A nanobody against Macrodomain Ter protein

The nanobody covers a helical surface of Macrodomain Ter protein, where a lysine-rich patch lies beside an acidic stretch, with a few nonpolar side chains among the charges.

Target sequence: MIQYQQTEVNMKDEKIISFDEYLNEGWFERQWSRYKAGEDARSIKKLAKMHTKLLHIEQKAKQNKYRYEAVRFNYEHIKMNVLDAKKLINKLRYKKGISQELVQAMDKLDIELDRLNDFAVEGLHELMIQHKL

Starting nanobody: QVQLVESGGGLVQAGGSLRLSCAASGLDFGLYSMGWFRQAPGKEREFVAAINERGSTNYADSVKGRFTISRDNSKNTQYLQMNSLKPEDTAVYYCAAGLSNKVTREEYYDYWGQGTQVTVSS

Structure prediction before any mutation:
């Protein structure tokens, strides 16, 4: 039934799970079927795609540390996509009939978006120090 | 185009009160943590107070119990109520906005106002 890409596992701290993987864990199956066919399902799939895209940009930023402009672009790109994802979460949170379990799932995604934003902010700050003006 | 505009600064005697306002435009205000920083002449800018998107507050130790931060999302405005003012509170006060819950560090704020002067005479 469920397929998902395995995310990079951090053996020291916590497993990073994409929003798509979180939605497809077994305890959500009853709630997820409610949303599969509607406009809410399209918006939720969009959030999952946005999170997966953010994880890919994060990986690129980690891999290409030596080219100032490329690394700076990846950090700025993360910040833009985090803002867009937070706007969509906020829109979905106020829809009538939204389940409390979906709200809780979006709250967990919001925490992950904060981590990604902090990663980008710290990266941009480090780049500014290295190129001191 | 994001703008943060501070108002409410001025001259006040020690023990007095002031209320600072920060009006924001060009951003989705309810998504942002809002903060106040201040800079006295010859000193580095320091954290004063912050209120995150859910209304949780944070204060520098030097202002706890005297200052109260609040926000009104319907007006895209945050406020800093400053009571029991001391000469040491004299500074330019800056409004800031950011998406991070690391609200005491200035590098986590994306947008800044131009500042409003607060002068507390003894």

All structures and outcomes here are computed rather than measured, with effects on binding judged by scoring predicted complexes. Residues are numbered sequentially along each chain, without an antibody numbering scheme. Every mutation is in the binder, and each variant is built on and compared with the baseline, the best design so far.

At the start, the binder's CDR1 loop faces target Lys86, Lys87 and Asn90. CDR2 lies near target Asp107 and Asp110, while CDR3 reaches from target Lys79 and Leu83 to Asp114, Asp118 and Glu122.

The variant with S100Y and E107Y, both in CDR3, ranks far worse. In the baseline, binder Ser100 hydrogen-bonds to target Asp118, and binder Glu107 only grazes target Val121 and His125. The variant yields no reliable pose, so crowding by the two rings is only a guess.

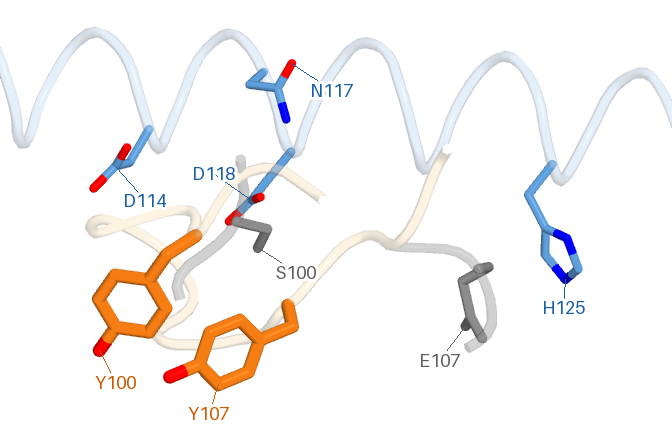
S100Y and E107Y are laid onto the earlier pose near target Asp114, Asn117, Asp118 and His125, with old side chains gray, new ones orange and target residues blue. Here and below, any dashes link polar atoms that lie close in one sampled model; the text follows the consensus of the predictions, so the two can differ.

With D28Q and L31D in CDR1, predicted affinity is much lower. Binder Asp28 had a salt bridge to target Lys87, and binder Leu31 lay against target Lys86, Lys87 and Asn90. The model cannot place this variant with confidence. Lysines have long hydrocarbon stems, which may suit leucine better than a short, charged aspartate.

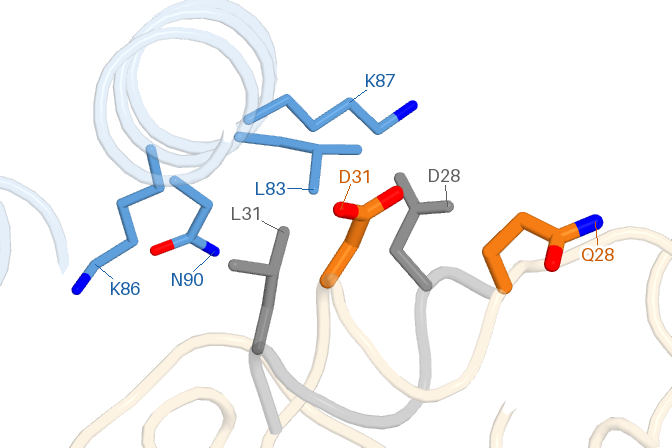
D28Q and L31D are shown with target Leu83, Lys86, Lys87 and Asn90.

D28E with E107L outperforms the baseline in silico. Binder Glu28 trades the salt bridge to target Lys87 for a hydrogen bond to Asn90. Binder Leu107 settles against target Val121 and His125, which glutamate hardly reached, and binder Arg54 gains a salt bridge to target Asp110. Covering the valine with a nonpolar side chain plausibly helps, though neither mutation is tested alone. Both enter the baseline.

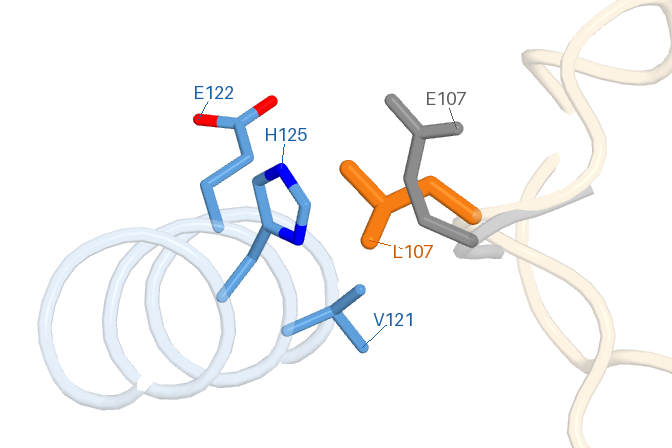
E107L is shown with target Val121, Glu122 and His125.

L31I and Y108R make the modelled interaction weaker. Binder Ile31 keeps target Lys86 and Asn90 but loses Lys87. Binder Arg108 forms salt bridges to target Asp118 and Glu122, yet gives up the tyrosine's contact with Val121. Binder Leu107 also leaves that valine, and binder Lys102 loses its bridge to target Glu122. The new charge pairs may not make up for the lost packing.

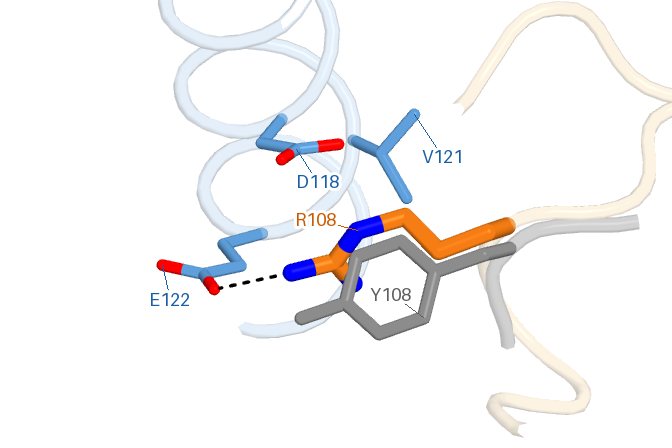
Y108R is shown with target Asp118, Val121 and Glu122.

E53Q in CDR2, paired with N101F in CDR3, ranks better. Binder Glu53 sat close to target Asp110 and Asp114, and the neutral glutamine, which makes no lasting contact, probably relieves that repulsion. Binder Phe101 packs against target Asp114 where asparagine had hydrogen-bonded. Binder Leu107 adds contact with target Glu122, while binder Arg54 loses its bridge to target Asp110. The two mutations share the credit and are carried forward, joining D28E and E107L.

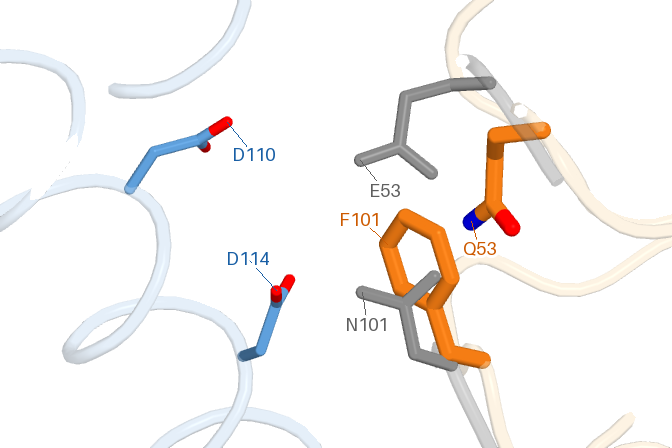
E53Q and N101F are shown with target Asp110 and Asp114.

For E28H with D110Y, the modelled interaction gets much weaker. Binder His28 loses the hydrogen bond to target Asn90. In CDR3, Tyr110 replaces the aspartate's salt bridge to target Lys79 with packing on Lys79, Met80 and Leu83, plus hydrogen bonds to Asn117 and the Lys79 backbone. The pose shifts and binder Phe101 leaves target Asp114, so the ring's new contacts may come at the expense of the overall fit.

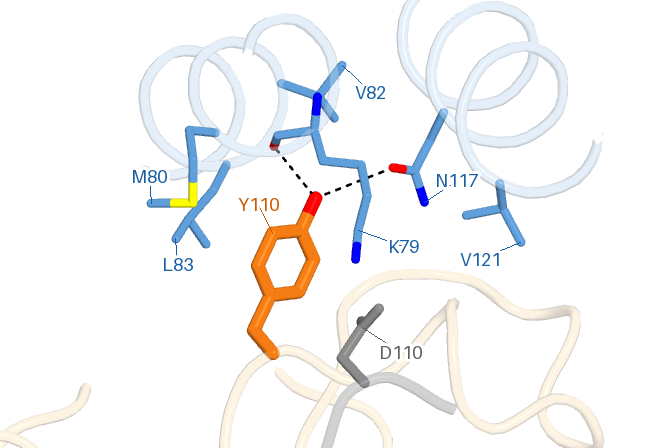
D110Y is shown with target Lys79, Met80, Val82, Leu83, Asn117 and Val121.

L107V plus D110T underperforms by a wide margin in silico. The shorter binder Val107 keeps target Val121 and His125 but no longer reaches Glu122. Binder Thr110 only brushes target Lys79, and binder Lys102 loses its bridge to target Asp118. The missing salt bridges are a plausible cause.

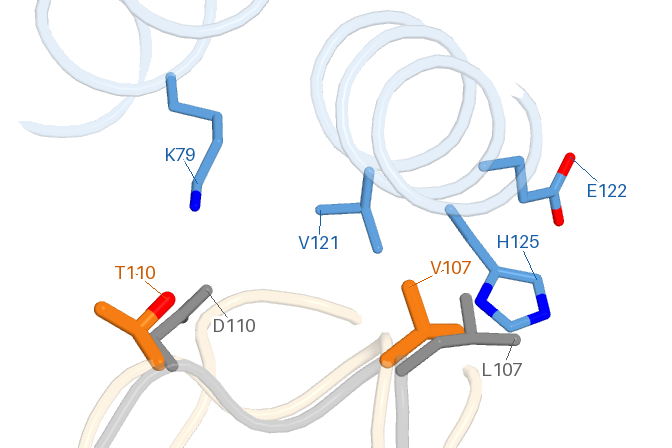
L107V and D110T are shown with target Lys79, Val121, Glu122 and His125.

Y32F and Y108N together rank far worse. Binder Phe32 packs more fully on target Leu83 than tyrosine did. Binder Asn108, however, holds no stable contact, whereas Tyr108 rested on target Val121 and Glu122 and hydrogen-bonded to the latter. Binder Lys102 and Leu107 also lose Glu122, suggesting that the tyrosine helps organize this part of CDR3.

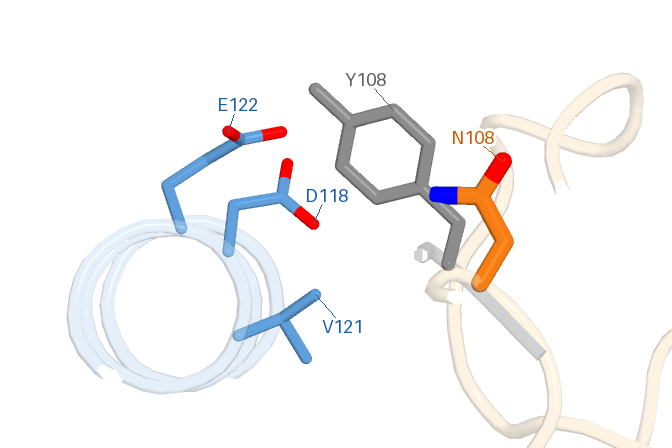
Y108N is shown with target Asp118, Val121 and Glu122.

Predicted affinity is far lower with Y108R and D110Q, and the nanobody adopts a different pose. Binder Arg108 now pairs with target Asp114 and Asp118, away from Val121 and Glu122. Binder Gln110 lies against target Leu83, with no salt bridge to Lys79. Removing two anchors at once may let the loop settle elsewhere.

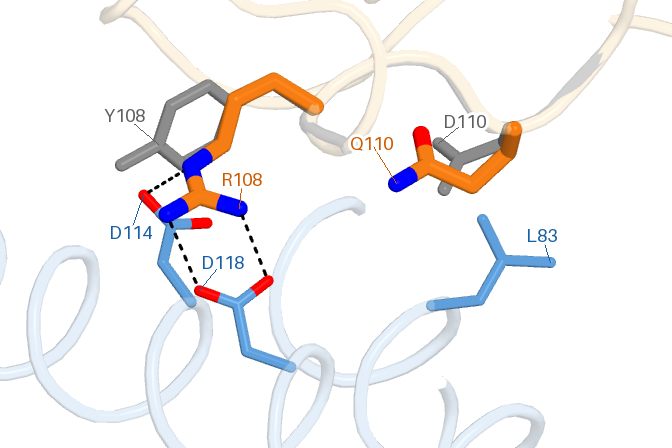
Y108R and D110Q are shown with target Leu83, Asp114 and Asp118, the old binder laid onto the new pose.

L31N with F101L weakens the modelled interaction sharply. Binder Asn31 hydrogen-bonds to target Asn90 but loses the leucine's packing on Lys86 and Lys87, and binder Glu28 loses its own bond to Asn90. Binder Leu101 still touches target Asp114, though binder Lys102 drops its bridge to target Asp118. A small polar residue again appears to be a poor substitute at position 31.

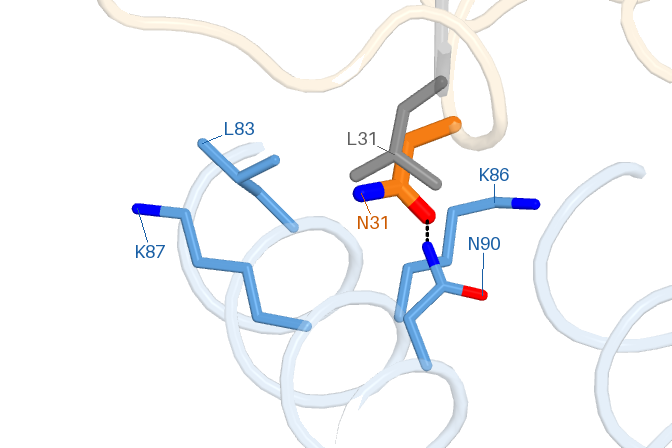
L31N is shown with target Leu83, Lys86, Lys87 and Asn90.

The combination of L31I and L107M ranks worse. Binder Ile31 once more misses target Lys87, and binder Met107 contacts target Glu122 and His125 but not Val121. Both replacements are hydrophobic, so shape seems to matter as well as polarity.

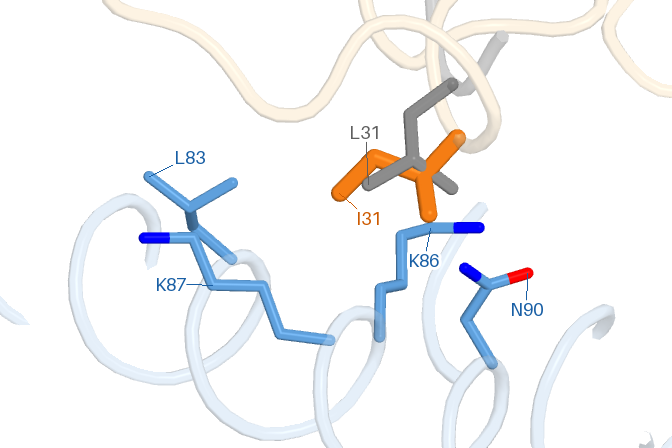
L31I is shown with target Leu83, Lys86, Lys87 and Asn90.

F101S and L107E give much lower predicted affinity. Binder Ser101 makes no persistent contact where phenylalanine covered target Asp114. Binder Glu107, the starting residue restored, keeps only target Val121 of the leucine's three partners. The loss of nonpolar surface at both positions is a likely explanation.

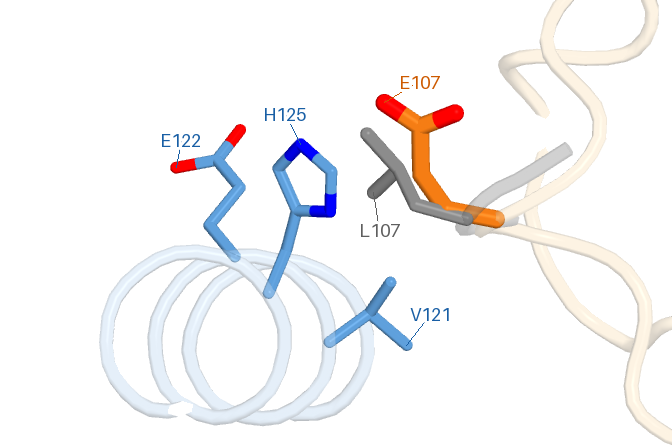
L107E is shown with target Val121, Glu122 and His125.

With Y32F and S100R, the design strongly underperforms in silico. Binder Phe32 again meets target Leu83. Binder Arg100 replaces the serine's hydrogen bond with salt bridges to target Asp114 and Asp118. The pose shifts, however: binder Phe101 comes off target Asp114, and binder Lys102 loses its packing on target Asp118 and its bridge to Glu122. Arginine matches the local charge but may displace its neighbors.

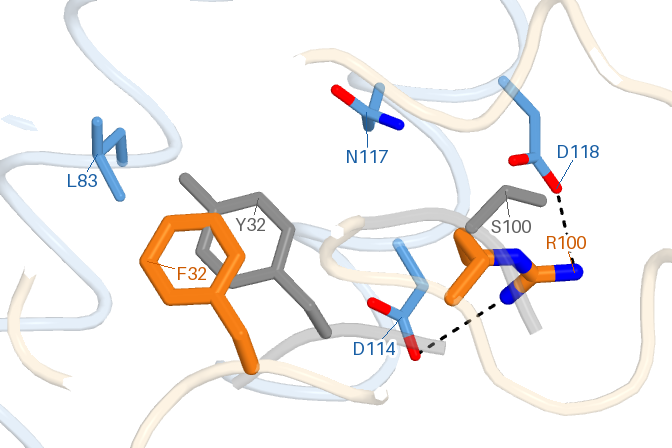
S100R and Y32F are shown with target Leu83, Asp114, Asn117 and Asp118.

S100G with L107E ranks far worse. Binder Gly100 has no hydroxyl for target Asp118 and instead bonds through its backbone to Asp114. Binder Glu107 touches target His125 but sits near the like charge of Glu122. In the shifted pose, binder Arg54 gains bridges to target Asp110 and Asp114 while approaching the positive Lys86. Repulsion and a looser CDR3 could both contribute.

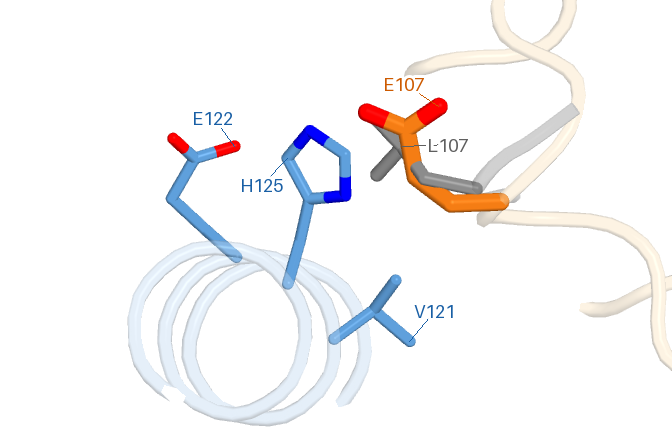
L107E is shown with target Val121, Glu122 and His125.

R105K and D110Y leave the modelled interaction far weaker. Binder Arg105 only skimmed target His125, and lysine finds no regular partner. Binder Tyr110 packs against target Lys79 and Val121 and hydrogen-bonds to Asn117, but the salt bridge is gone and the pose moves again. Every variant that replaces binder Asp110 ranks far worse, which points to that charge pair, although a second mutation is always present.

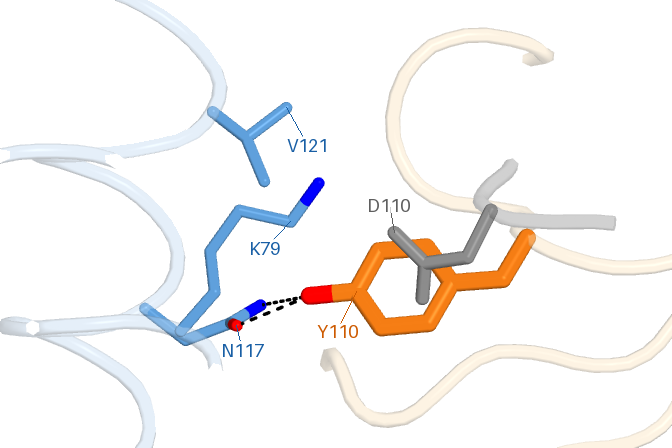
D110Y is shown with target Lys79, Asn117 and Val121.

Combining F101Y and K102L lowers predicted affinity greatly. As the pose shifts, binder Tyr101 adds target Ile111 to its contact with Asp114, binder Leu102 touches target Tyr4 and Asp118, and both backbones hydrogen-bond to Asp118. These gains apparently cannot replace the lysine's salt bridges to target Asp118 and Glu122.

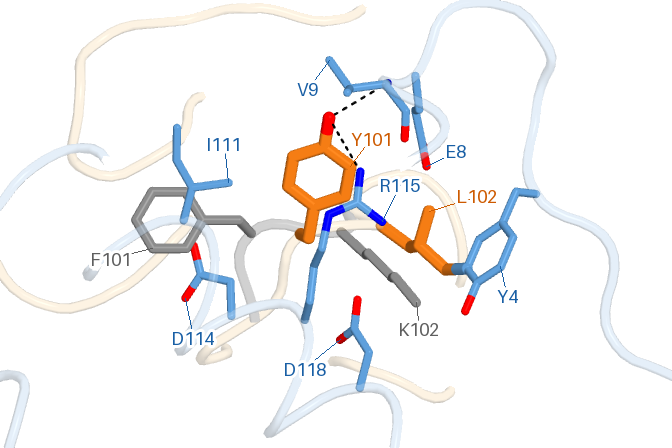
F101Y and K102L are shown with target Tyr4, Ile111, Asp114 and Asp118 among others, the old binder laid onto the new pose.

L31I with L99S falls far behind the baseline in silico. This time binder Ile31 keeps all the leucine's partners and adds target Leu83, so a missing Lys87 contact cannot explain every isoleucine result. Binder Ser99 has only glancing contacts where Leu99 packed against target Leu83, and binder Leu107 and Tyr108 lose packing on target Glu122. Losing the leucine pair may loosen CDR3.

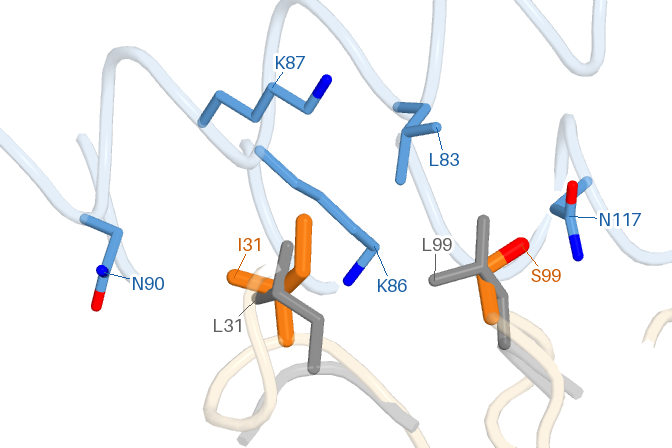
L31I and L99S are shown with target Leu83, Lys86, Lys87, Asn90 and Asn117.

The best design overall carries D28E, E53Q, N101F and E107L. It ranks far better than the starting nanobody, and its predicted interface is moderately confident.

Final nanobody: QVQLVESGGGLVQAGGSLRLSCAASGLEFGLYSMGWFRQAPGKEREFVAAINQRGSTNYADSVKGRFTISRDNSKNTQYLQMNSLKPEDTAVYYCAAGLSFKVTRELYYDYWGQGTQVTVSS

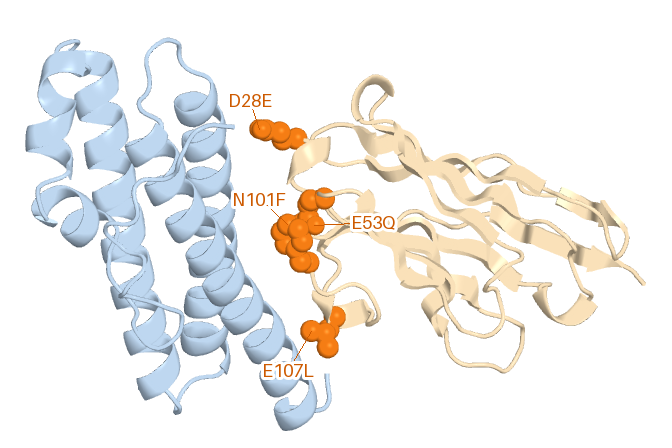
The whole final complex is shown with the target pale blue, the binder pale orange and the side chains that differ from the start as orange spheres.

Because the mutations come in pairs, preferences at single positions remain inferences. On this target, the predictions favor nonpolar packing held in place by a few charge pairs. Leucine suits binder position 31 against target Lys86 and Lys87, position 99 against Leu83, and position 107 against Val121, Glu122 and His125. Binder Phe101 covers target Asp114, and binder Tyr108 offers a ring to target Val121 and a hydroxyl to Glu122.

Among polar contacts, the predictions favor binder Asp110 opposite target Lys79, binder Lys102 between target Asp118 and Glu122, the small binder Ser100 bonding to target Asp118, and binder Glu28 reaching target Asn90. They disfavor acidic side chains at binder positions 53 and 107, near the target's own acids, as well as small polar replacements for the packing residues. They also disfavor tyrosine at binder position 110 and arginine at 100 or 108, whose added contacts come with losses elsewhere in the interface.